User: The target is an Lrp/AsnC ligand binding domain-containing protein from Paracoccus, and the chain shown may be only one domain of it. The binder is a nanobody.
Target sequence: MRPVFVQFHCAPGQTYAVADAIYDREVVSELYSTSGEFDLIAKVYIPEDEDIGRYLNENLFDIEGIVRTLTTMTFKAF
Starting nanobody: DVQLQESGGGLVQAGGSLRLSCAASGSTAGIFSRGWWRQAPGKEREFVARIYLDGNTQLADSVKGRFTISIDSAENTLALQMNRLKPEDTAVYYCFAREIDKYWGQGTQVTVSS

Here is the predicted structure of the unmutated complex.
């Protein structure tokens, strides 16, 4: 499994509702609220045989209240 | 763990009011969502109301204008004010809290007689 990190910018007043929905999808291992330009960051383990873009679209990106996302792929854990 | 204990249920005539309370104890610091679900006999559990840590609330369409959800952070208690009750509001009402895991109370019976 490969971890990716996804940051979410949420519509005003929707951050907790988006976090609630993200948890209900049962695909994230860690979820935090953040300062700065994004409101949430998630650590997502993607099965080795899954297309990353399709997996995220099908499981996370259809949640109401998400304005935009930034996905950071990882190559090596230290 | 989080423990939830409901109170305030009972029998009331249609048009009446009840106030449910839910006390939370244990490791509550991570909870960001609290609410109420209800289950009538022979039906699936359905959403009633929730409140988030920032104070934003959501209510089911069937209870909007009649129910109000609130939280007393000093007492760590969740409340549901139920006004203009109808027989179809009869159900077991469950307190709900969420962090990464979901926590449920044991339920309190609300019966609305016509």
């Amino acid at each position: 499994m490969r971890p990716v990190f996804v940051q979410f910018h949420c519509a005003p007043g929707q951050t907790y509702a988006v976090a609630d929905a993200i948890y209900d999808r049962e695909v994230v291992s860690e979820l935090y609220s953040t300062s700065g330009e994004f409101d949430l960051i998630a650590k997502v383990y993607i099965p080795e045989d899954e297309d990353i873009g399709r997996y995220l679209n099908e499981n996370l990106f259809d949640i109401e209240g998400i304005v935009r996302t930034l996905t950071t792929m990882t190559f090596k854990a230290f | 763990d989080v423990q939830l204990q409901e109170s305030g249920g009972g029998l009331v005539q249609a048009g009446g009011s009840l106030r449910l309370s839910c006390a939370a104890s244990g490791s509550t610091a991570g909870i960001f969502s609290r609410g109420w679900w209800r289950q009538a006999p022979g039906k699936e559990r359905e959403f009633v109301a929730r409140i988030y840590l920032d104070g934003n609330t959501q209510l089911a369409d069937s209870v909007k204008g009649r129910f109000t959800i609130s939280i007393d952070s000093a007492e760590n208690t969740l409340a549901l004010q139920m006004n203009r009750l109808k027989p179809e509001d009869t159900a077991v009402y469950y307190c709900f809290a969420r962090e990464i895991d979901k926590y449920w109370g044991q339920g309190t019976q609300v019966t609305v007689s016509s």
What is this target, and where does the nanobody sit on it?

Model: Proteins of the Lrp/AsnC family are bacterial transcription regulators, and this domain is the part that typically senses small molecules such as amino acids. The nanobody sits on one face of a target helix, touching Y16, A17, A19, D20, Y23 and D24, and also reaches G13 in the loop just before it. That surface offers two tyrosine rings and two negative charges, D20 and D24.

All three binding loops take part. In CDR1, F32 lies against Y16, A19, D20 and Y23. In CDR2, R50 forms a salt bridge with D20, Y52 covers Y16 and A17 and hydrogen-bonds to D20, L53 and D54 rest on Y16, and the side chain of N56 hydrogen-bonds to the backbone of G13. In CDR3, R98 forms salt bridges with D20 and D24, hydrogen-bonds to the backbone of D20 and lies against Y23; I100 also covers Y23, and K102 pairs with D24. Residues are numbered straight along each chain, not by an antibody scheme.

Everything here, poses and rankings alike, is computed from a model's own judgement of the interface; nothing has been measured in a laboratory.

User: Take S to G at position 33, in CDR1. What does the serine do, and how does the variant fare?

Model: S33 makes only a glancing contact with the target's D20. The variant ranks better than the starting design, so G33 is carried forward and this becomes the incumbent. Glycine has no steady contact of its own, but the binder's R98 now also lies against D20. A plausible reading is that removing a small side chain gives its surroundings a little more room.

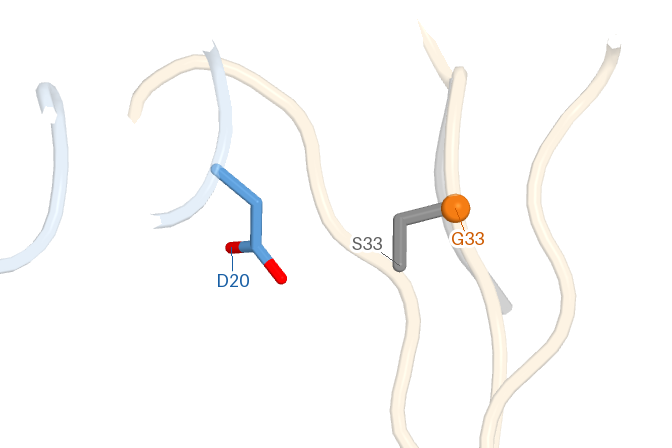
S to G at position 33, with the old side chain in gray, the new residue in orange and the target's D20 in blue. These views use one predicted model apiece and draw its polar contacts as dashes; the text goes by what most predictions agree on, which may be fewer bonds.

User: Now three substitutions together: F to Y at position 32, Y to G at position 52 and D to Q at position 54. What is at stake?

Model: A good deal of the contact with the helix. F32 covers Y16, A19, D20 and Y23; Y52 covers Y16 and A17 and hydrogen-bonds to D20; D54 rests on Y16. The variant is predicted to bind far more weakly, and the incumbent stays. The model gives no dependable placement for the new side chains, so their contacts can't be read. Glycine at 52 removes a whole aromatic side chain, which may contribute, but the three changes can't be separated here.

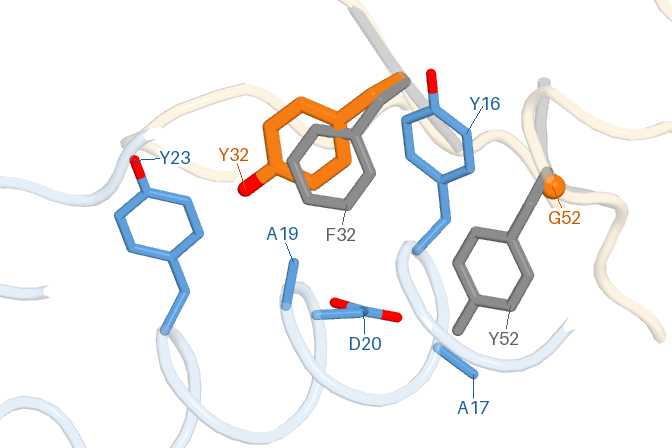
F to Y at position 32 and Y to G at position 52, laid onto the earlier design's pose near the target's Y16, A17, A19, D20 and Y23.

User: What about Y to V at position 52 alone?

Model: This tests the CDR2 tyrosine by itself, with its cover over Y16 and A17 and its hydrogen bond to D20. On its own, the substitution is predicted to diminish binding greatly, so Y52 stays. No trustworthy pose comes back for the valine. It is smaller, and it has neither a ring nor a polar group to replace what tyrosine offers, which probably matters.

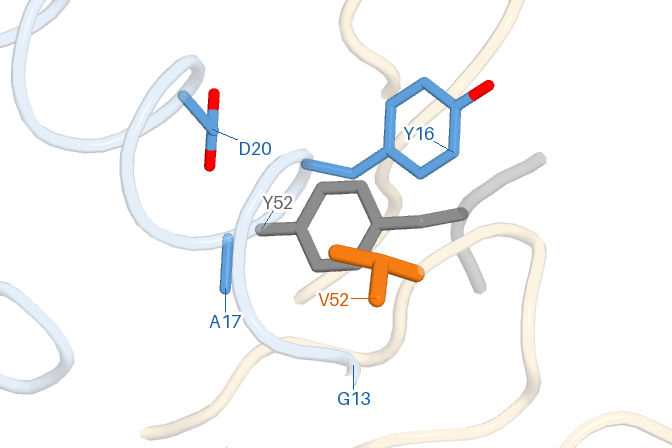
Y to V at position 52, near the target's G13, Y16, A17 and D20.

User: And I to L at position 100, in CDR3?

Model: I100 sits against the ring of the target's Y23, and leucine is just as greasy and about the same size. Even so, the variant ranks far worse than the incumbent and is dropped. The leucine's position is too uncertain to interpret. The contacts don't explain so large a fall from so mild a change.

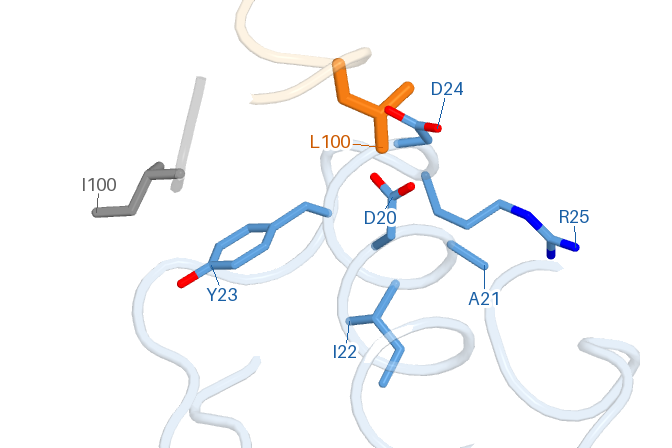
I to L at position 100, laid onto the earlier design's pose near the target's D20, A21, I22, Y23, D24 and R25.

User: D to T at position 54, then. What does the aspartate touch?

Model: It rests on Y16 of the target, with no hydrogen bond or salt bridge listed. The variant is expected to be a much weaker binder, and the incumbent keeps D54. The model doesn't place the threonine reliably. Threonine is smaller and uncharged, so lost charge or lost reach could each play a part, though the contacts don't say which.

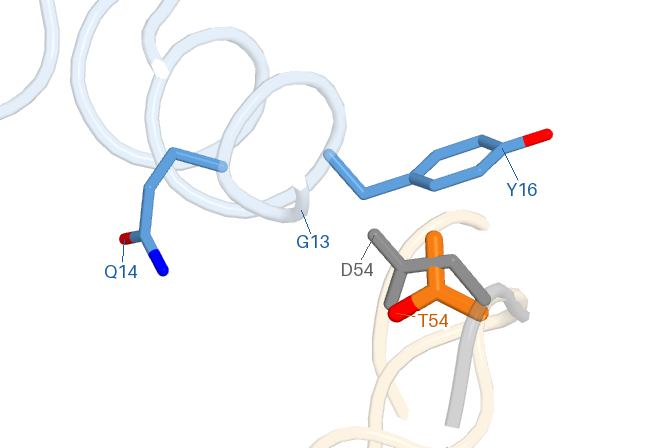
D to T at position 54, laid onto the earlier design's pose near the target's G13, Q14 and Y16.

User: Back to position 52: Y to W. Does another large aromatic suit the spot?

Model: Tyrosine there covers Y16 and A17 and hydrogen-bonds to D20, and tryptophan keeps the aromatic character while adding bulk. Binding is predicted to drop sharply, so the incumbent is unchanged. Where the tryptophan would settle is unclear. An aromatic ring alone seems not to be enough; tryptophan's greater size and missing hydroxyl may both count against it.

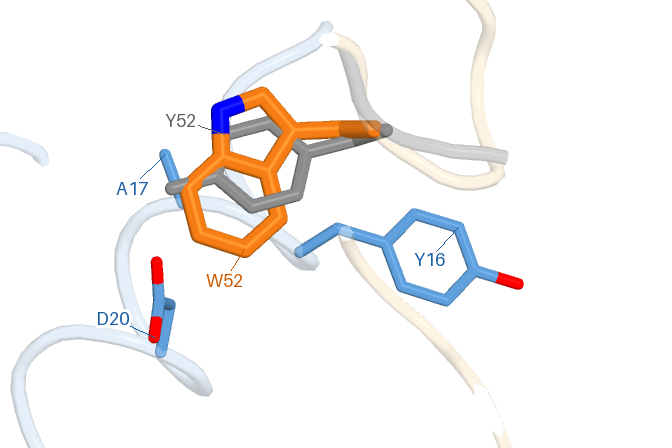
Y to W at position 52, laid onto the earlier design's pose near the target's Y16, A17 and D20.

User: Consider F to H at position 32, R to M at position 50 and Y to H at position 52, all at once.

Model: F32 covers Y16, A19, D20 and Y23, R50 holds a salt bridge with D20, and Y52 adds its own cover and a hydrogen bond to D20. The triple variant ranks far worse, and none of its changes is kept. No reliable contacts emerge for the new residues. Methionine has no charge with which to pair with D20, a likely handicap, but the combination hides how much each substitution costs.

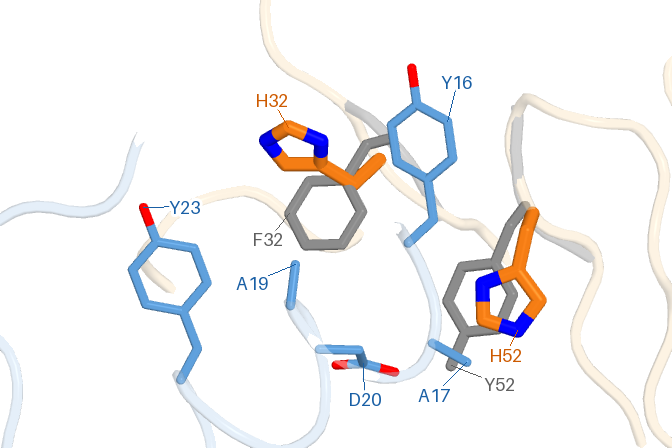
Y to H at position 52 and F to H at position 32, laid onto the earlier design's pose near the target's Y16, A17, A19, D20 and Y23.

User: What if only position 50 changes, R to H?

Model: Then the residue in question is the arginine that forms a salt bridge with the target's D20. This single substitution is predicted to weaken binding greatly, and R50 remains in the incumbent. The histidine has no dependable pose. Histidine is shorter and mostly uncharged at neutral pH, so it is probably a poor stand-in for a long, fully charged arginine facing an acid.

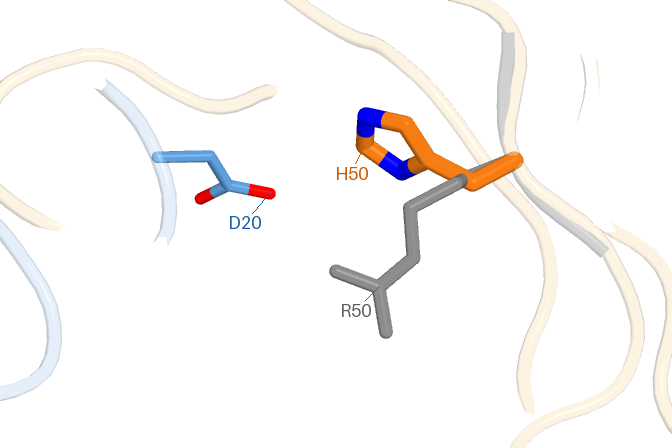
R to H at position 50, laid onto the earlier design's pose near the target's D20.

User: Another set of three: F to V at position 32, R to E at position 50 and D to Q at position 54.

Model: These touch the phenylalanine over Y16, A19, D20 and Y23, the arginine paired with D20, and the aspartate resting on Y16. The variant is expected to bind much more weakly than the incumbent, which stands. Its new contacts are unresolved. Glutamate at 50 would set a negative charge near the negative D20, which should repel, although the other two changes may also contribute.

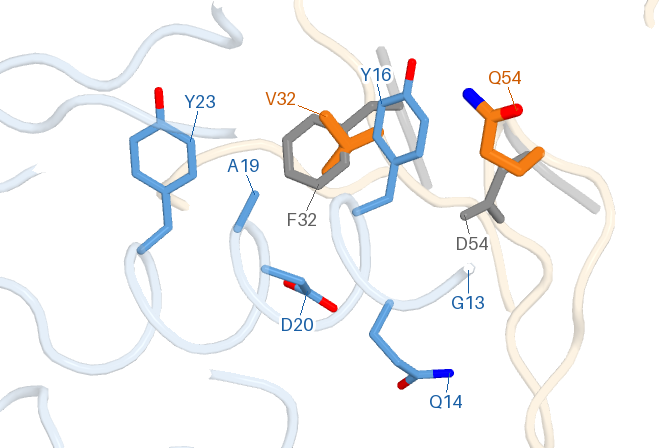
F to V at position 32 and D to Q at position 54, laid onto the earlier design's pose near the target's G13, Q14, Y16, A19, D20 and Y23.

User: And F to I at position 32 with Y to Q at position 52 and I to A at position 100?

Model: All three old residues cover tyrosines on the target: F32 and Y52 both touch Y16, while F32 and I100 both touch Y23. Y52 also hydrogen-bonds to D20. The predicted loss of binding is again large, and the incumbent is kept. No firm pose supports any of the replacements. Together they remove two aromatic rings and shrink a third greasy side chain, so reduced cover is a reasonable suspicion, with no way to divide the blame.

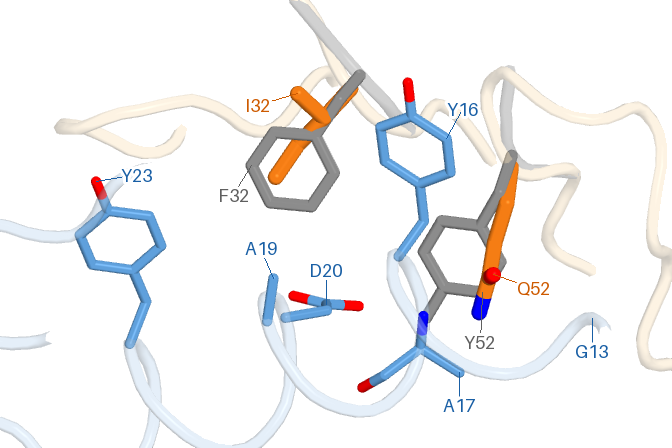
F to I at position 32 and Y to Q at position 52, laid onto the earlier design's pose near the target's G13, Y16, A17, A19, D20 and Y23.

User: Does F to L at position 32, by itself, tell more?

Model: It does isolate the CDR1 phenylalanine, which reaches Y16, A19, D20 and Y23. The variant ranks far below the incumbent, so F32 stays. The leucine can't be placed with confidence. It is still greasy but lacks a ring, which suggests that greasiness alone doesn't meet the need between two target tyrosines.

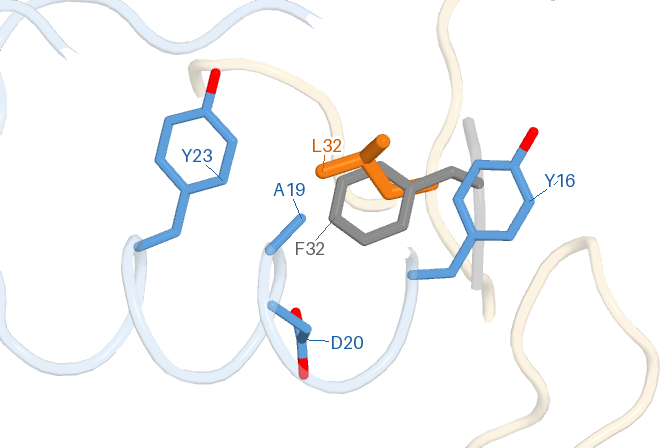
F to L at position 32, near the target's Y16, A19, D20 and Y23.

User: Y to M at position 52 keeps a long side chain. How does that compare?

Model: The tyrosine it replaces covers Y16 and A17 and hydrogen-bonds to D20. With methionine the design is predicted to be a far weaker binder, and the incumbent doesn't change. The methionine's contacts remain undefined. It has length and greasiness but no ring or hydroxyl, a likely shortfall here.

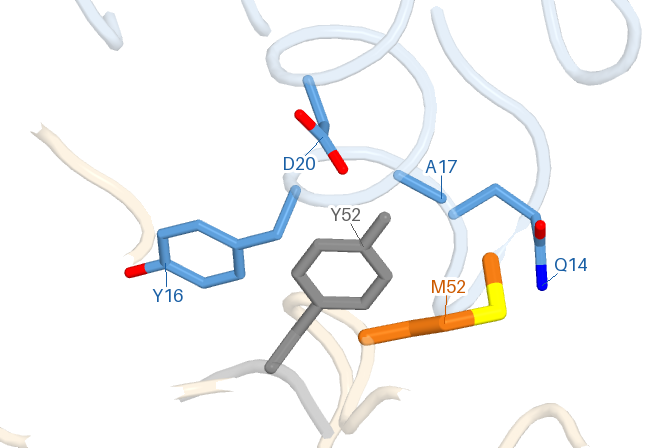
Y to M at position 52, laid onto the earlier design's pose near the target's Q14, Y16, A17 and D20.

User: Turn to E to A at position 99, in CDR3. Is that glutamate doing anything?

Model: Very little directly: it only grazes the target's Y23. The variant is predicted to bind more tightly, so A99 joins G33 in the new incumbent. Alanine grazes Y23 just as lightly, so the contacts don't account for the gain. One possibility is charge, since the substitution removes a negative group from a loop that faces the acidic D20 and D24.

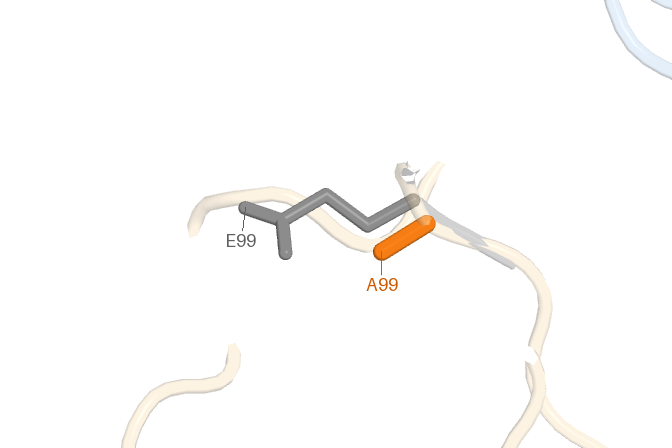
E to A at position 99, with no target residue close enough to be drawn.

User: Next to it, R to L at position 98?

Model: In the incumbent, R98 lies against D20 and forms salt bridges with both D20 and D24. Replacing it is predicted to diminish binding greatly, and the arginine is retained. The model offers no settled position for the leucine. A greasy, uncharged side chain can't pair with two acids, which probably explains much of the loss.

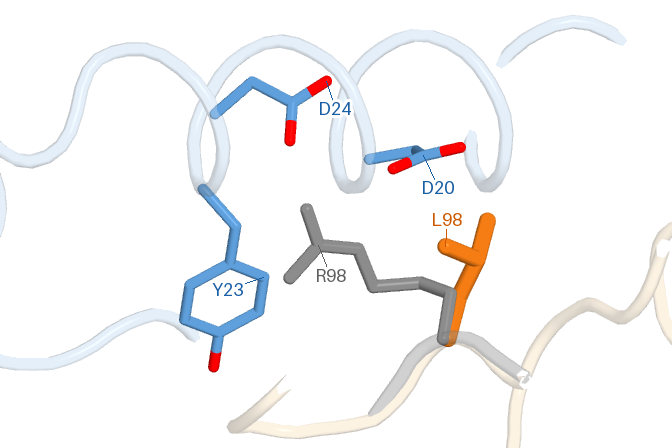
R to L at position 98, laid onto the earlier design's pose near the target's D20, Y23 and D24.

User: And D to L at position 54, a greasy residue beside Y16?

Model: The aspartate's one listed contact is with Y16, where a greasy side chain might look at home. Yet the variant ranks far worse, and D54 stays in the incumbent. Leucine's placement is too doubtful to show what changes. The contacts leave the result unexplained, beyond the plain fact that the negative charge is gone.

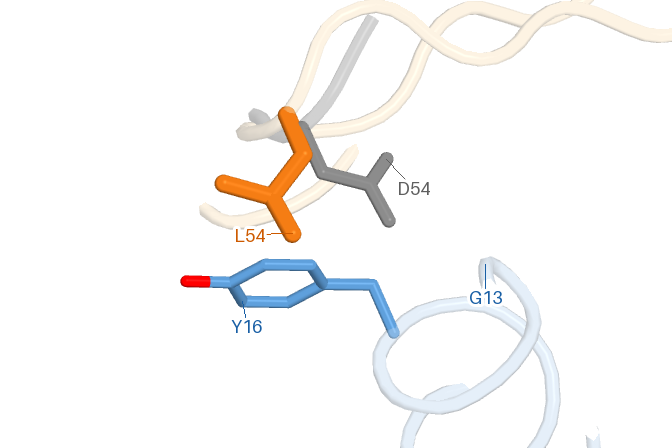
D to L at position 54, laid onto the earlier design's pose near the target's G13 and Y16.

User: Here is a wider change: N to V at position 56, I to R at position 100 and D to Y at position 101.

Model: N56 hydrogen-bonds to the backbone of G13, I100 covers Y23, and D101 has no steady contact with the target. The variant is predicted to boost binding by a large margin. V56, R100 and Y101 therefore join G33 and A99 in the incumbent.

V56 merely brushes G13, so that hydrogen bond is gone, and Y101 still has no steady contact. R100 keeps the cover over Y23 and adds side-chain hydrogen bonds to the backbone of V28, in a loop, and S29, in the strand that follows. Those new bonds are the likeliest source of the gain, but nothing separates the three substitutions.

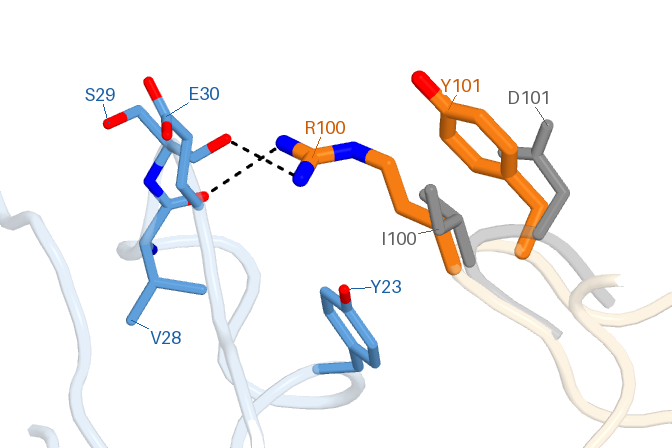
I to R at position 100 and D to Y at position 101, near the target's Y23, V28, S29 and E30.

User: On that background, what about R to H at position 98?

Model: R98 still lies against D20 and bridges to D20 and D24. The histidine variant is expected to be a far weaker binder, and the incumbent holds. No dependable contacts are seen for H98. As at position 50, a shorter side chain that is mostly neutral is probably a weak answer to acidic partners.

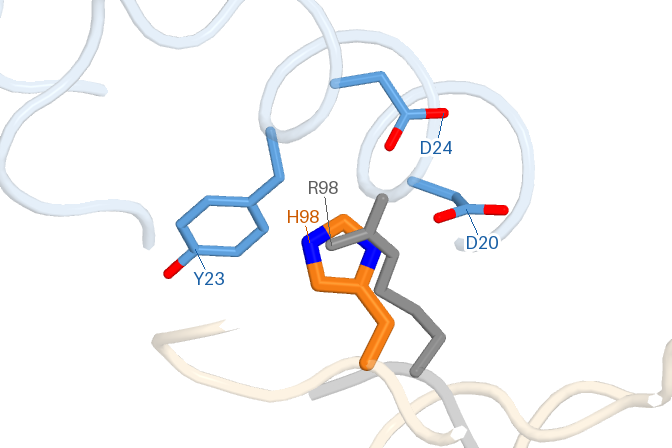
R to H at position 98, near the target's D20, Y23 and D24.

User: Then F to W at position 32, V to T at position 56 and R to E at position 98 together?

Model: F32 covers Y16, A19, D20 and Y23, V56 just brushes G13, and R98 pairs with D20 and D24. This variant ranks far worse, so all three residues stay as they are. The replacements have no pose firm enough to read. Glutamate at 98 would turn attraction to two acids into repulsion, a strong suspect, but the tryptophan and threonine could matter too.

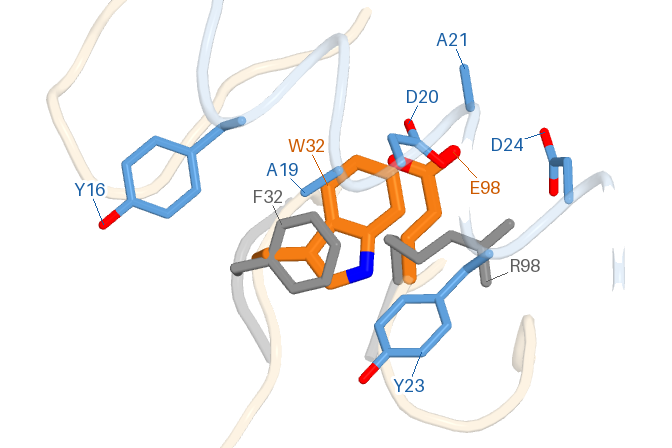
F to W at position 32 and R to E at position 98, laid onto the earlier design's pose near the target's Y16, A19, D20, A21, Y23 and D24.

User: And F to W at position 32 on its own?

Model: The phenylalanine's contacts are the same four: Y16, A19, D20 and Y23. Binding is predicted to fall greatly, and F32 is kept. Here the tryptophan can be placed, and it touches all four residues as before. What disappears is R100's hydrogen bond to the backbone of V28. The larger ring may disturb its surroundings, though one lost bond hardly seems to explain a drop of this size.

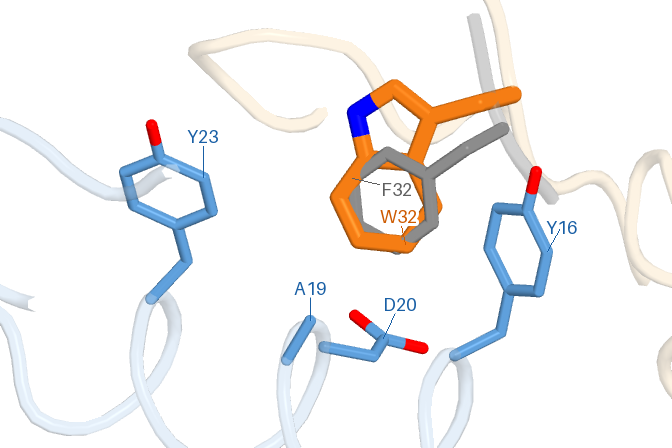
F to W at position 32, near the target's Y16, A19, D20 and Y23.

User: Which design stands as the overall best?

Model: The incumbent carrying G33, V56, A99, R100 and Y101. It ranks far better than the starting nanobody, although the model is only moderately confident in its interface.
Best design: DVQLQESGGGLVQAGGSLRLSCAASGSTAGIFGRGWWRQAPGKEREFVARIYLDGVTQLADSVKGRFTISIDSAENTLALQMNRLKPEDTAVYYCFARARYKYWGQGTQVTVSS

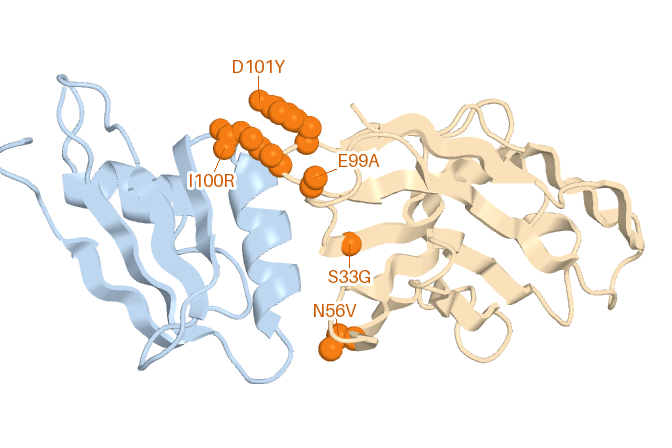
The whole final complex, with the target in pale blue, the binder in pale orange and the side chains that differ from the start as orange spheres.

User: So what does this target want from a binder?

Model: Above all, the predictions favor positive charge facing D20 and D24. Arginine at binder positions 50 and 98 supplies it, and histidine alone at either position ranks far worse. Uncharged or negative replacements fare no better, though some were tried only in combination. K102 also pairs with D24 but is never varied.

Next come well-fitted aromatic rings over the helix. Phenylalanine is favored at 32, where leucine and tryptophan each fail alone, and tyrosine at 52, where valine, tryptophan and methionine do. Neither greasiness nor a bigger ring makes up for the original residue. D54 is best left alone as well, since threonine and leucine each cost a lot there, for reasons the contacts don't reveal. L53 rests on Y16 and remains untested.

Position 100 favors a side chain that covers Y23 and also reaches the backbone of V28 and S29. Arginine does both, but its benefit is seen only alongside V56 and Y101, so its own share is unknown. The same set suggests that N56's bond to G13 can be given up in that company.

Improvement comes from residues with little to lose: glycine at 33 and alanine at 99 each help alone. The predictions therefore favor keeping the charged and aromatic core, avoiding acids opposite D20 and D24, and exploring the edges of the interface.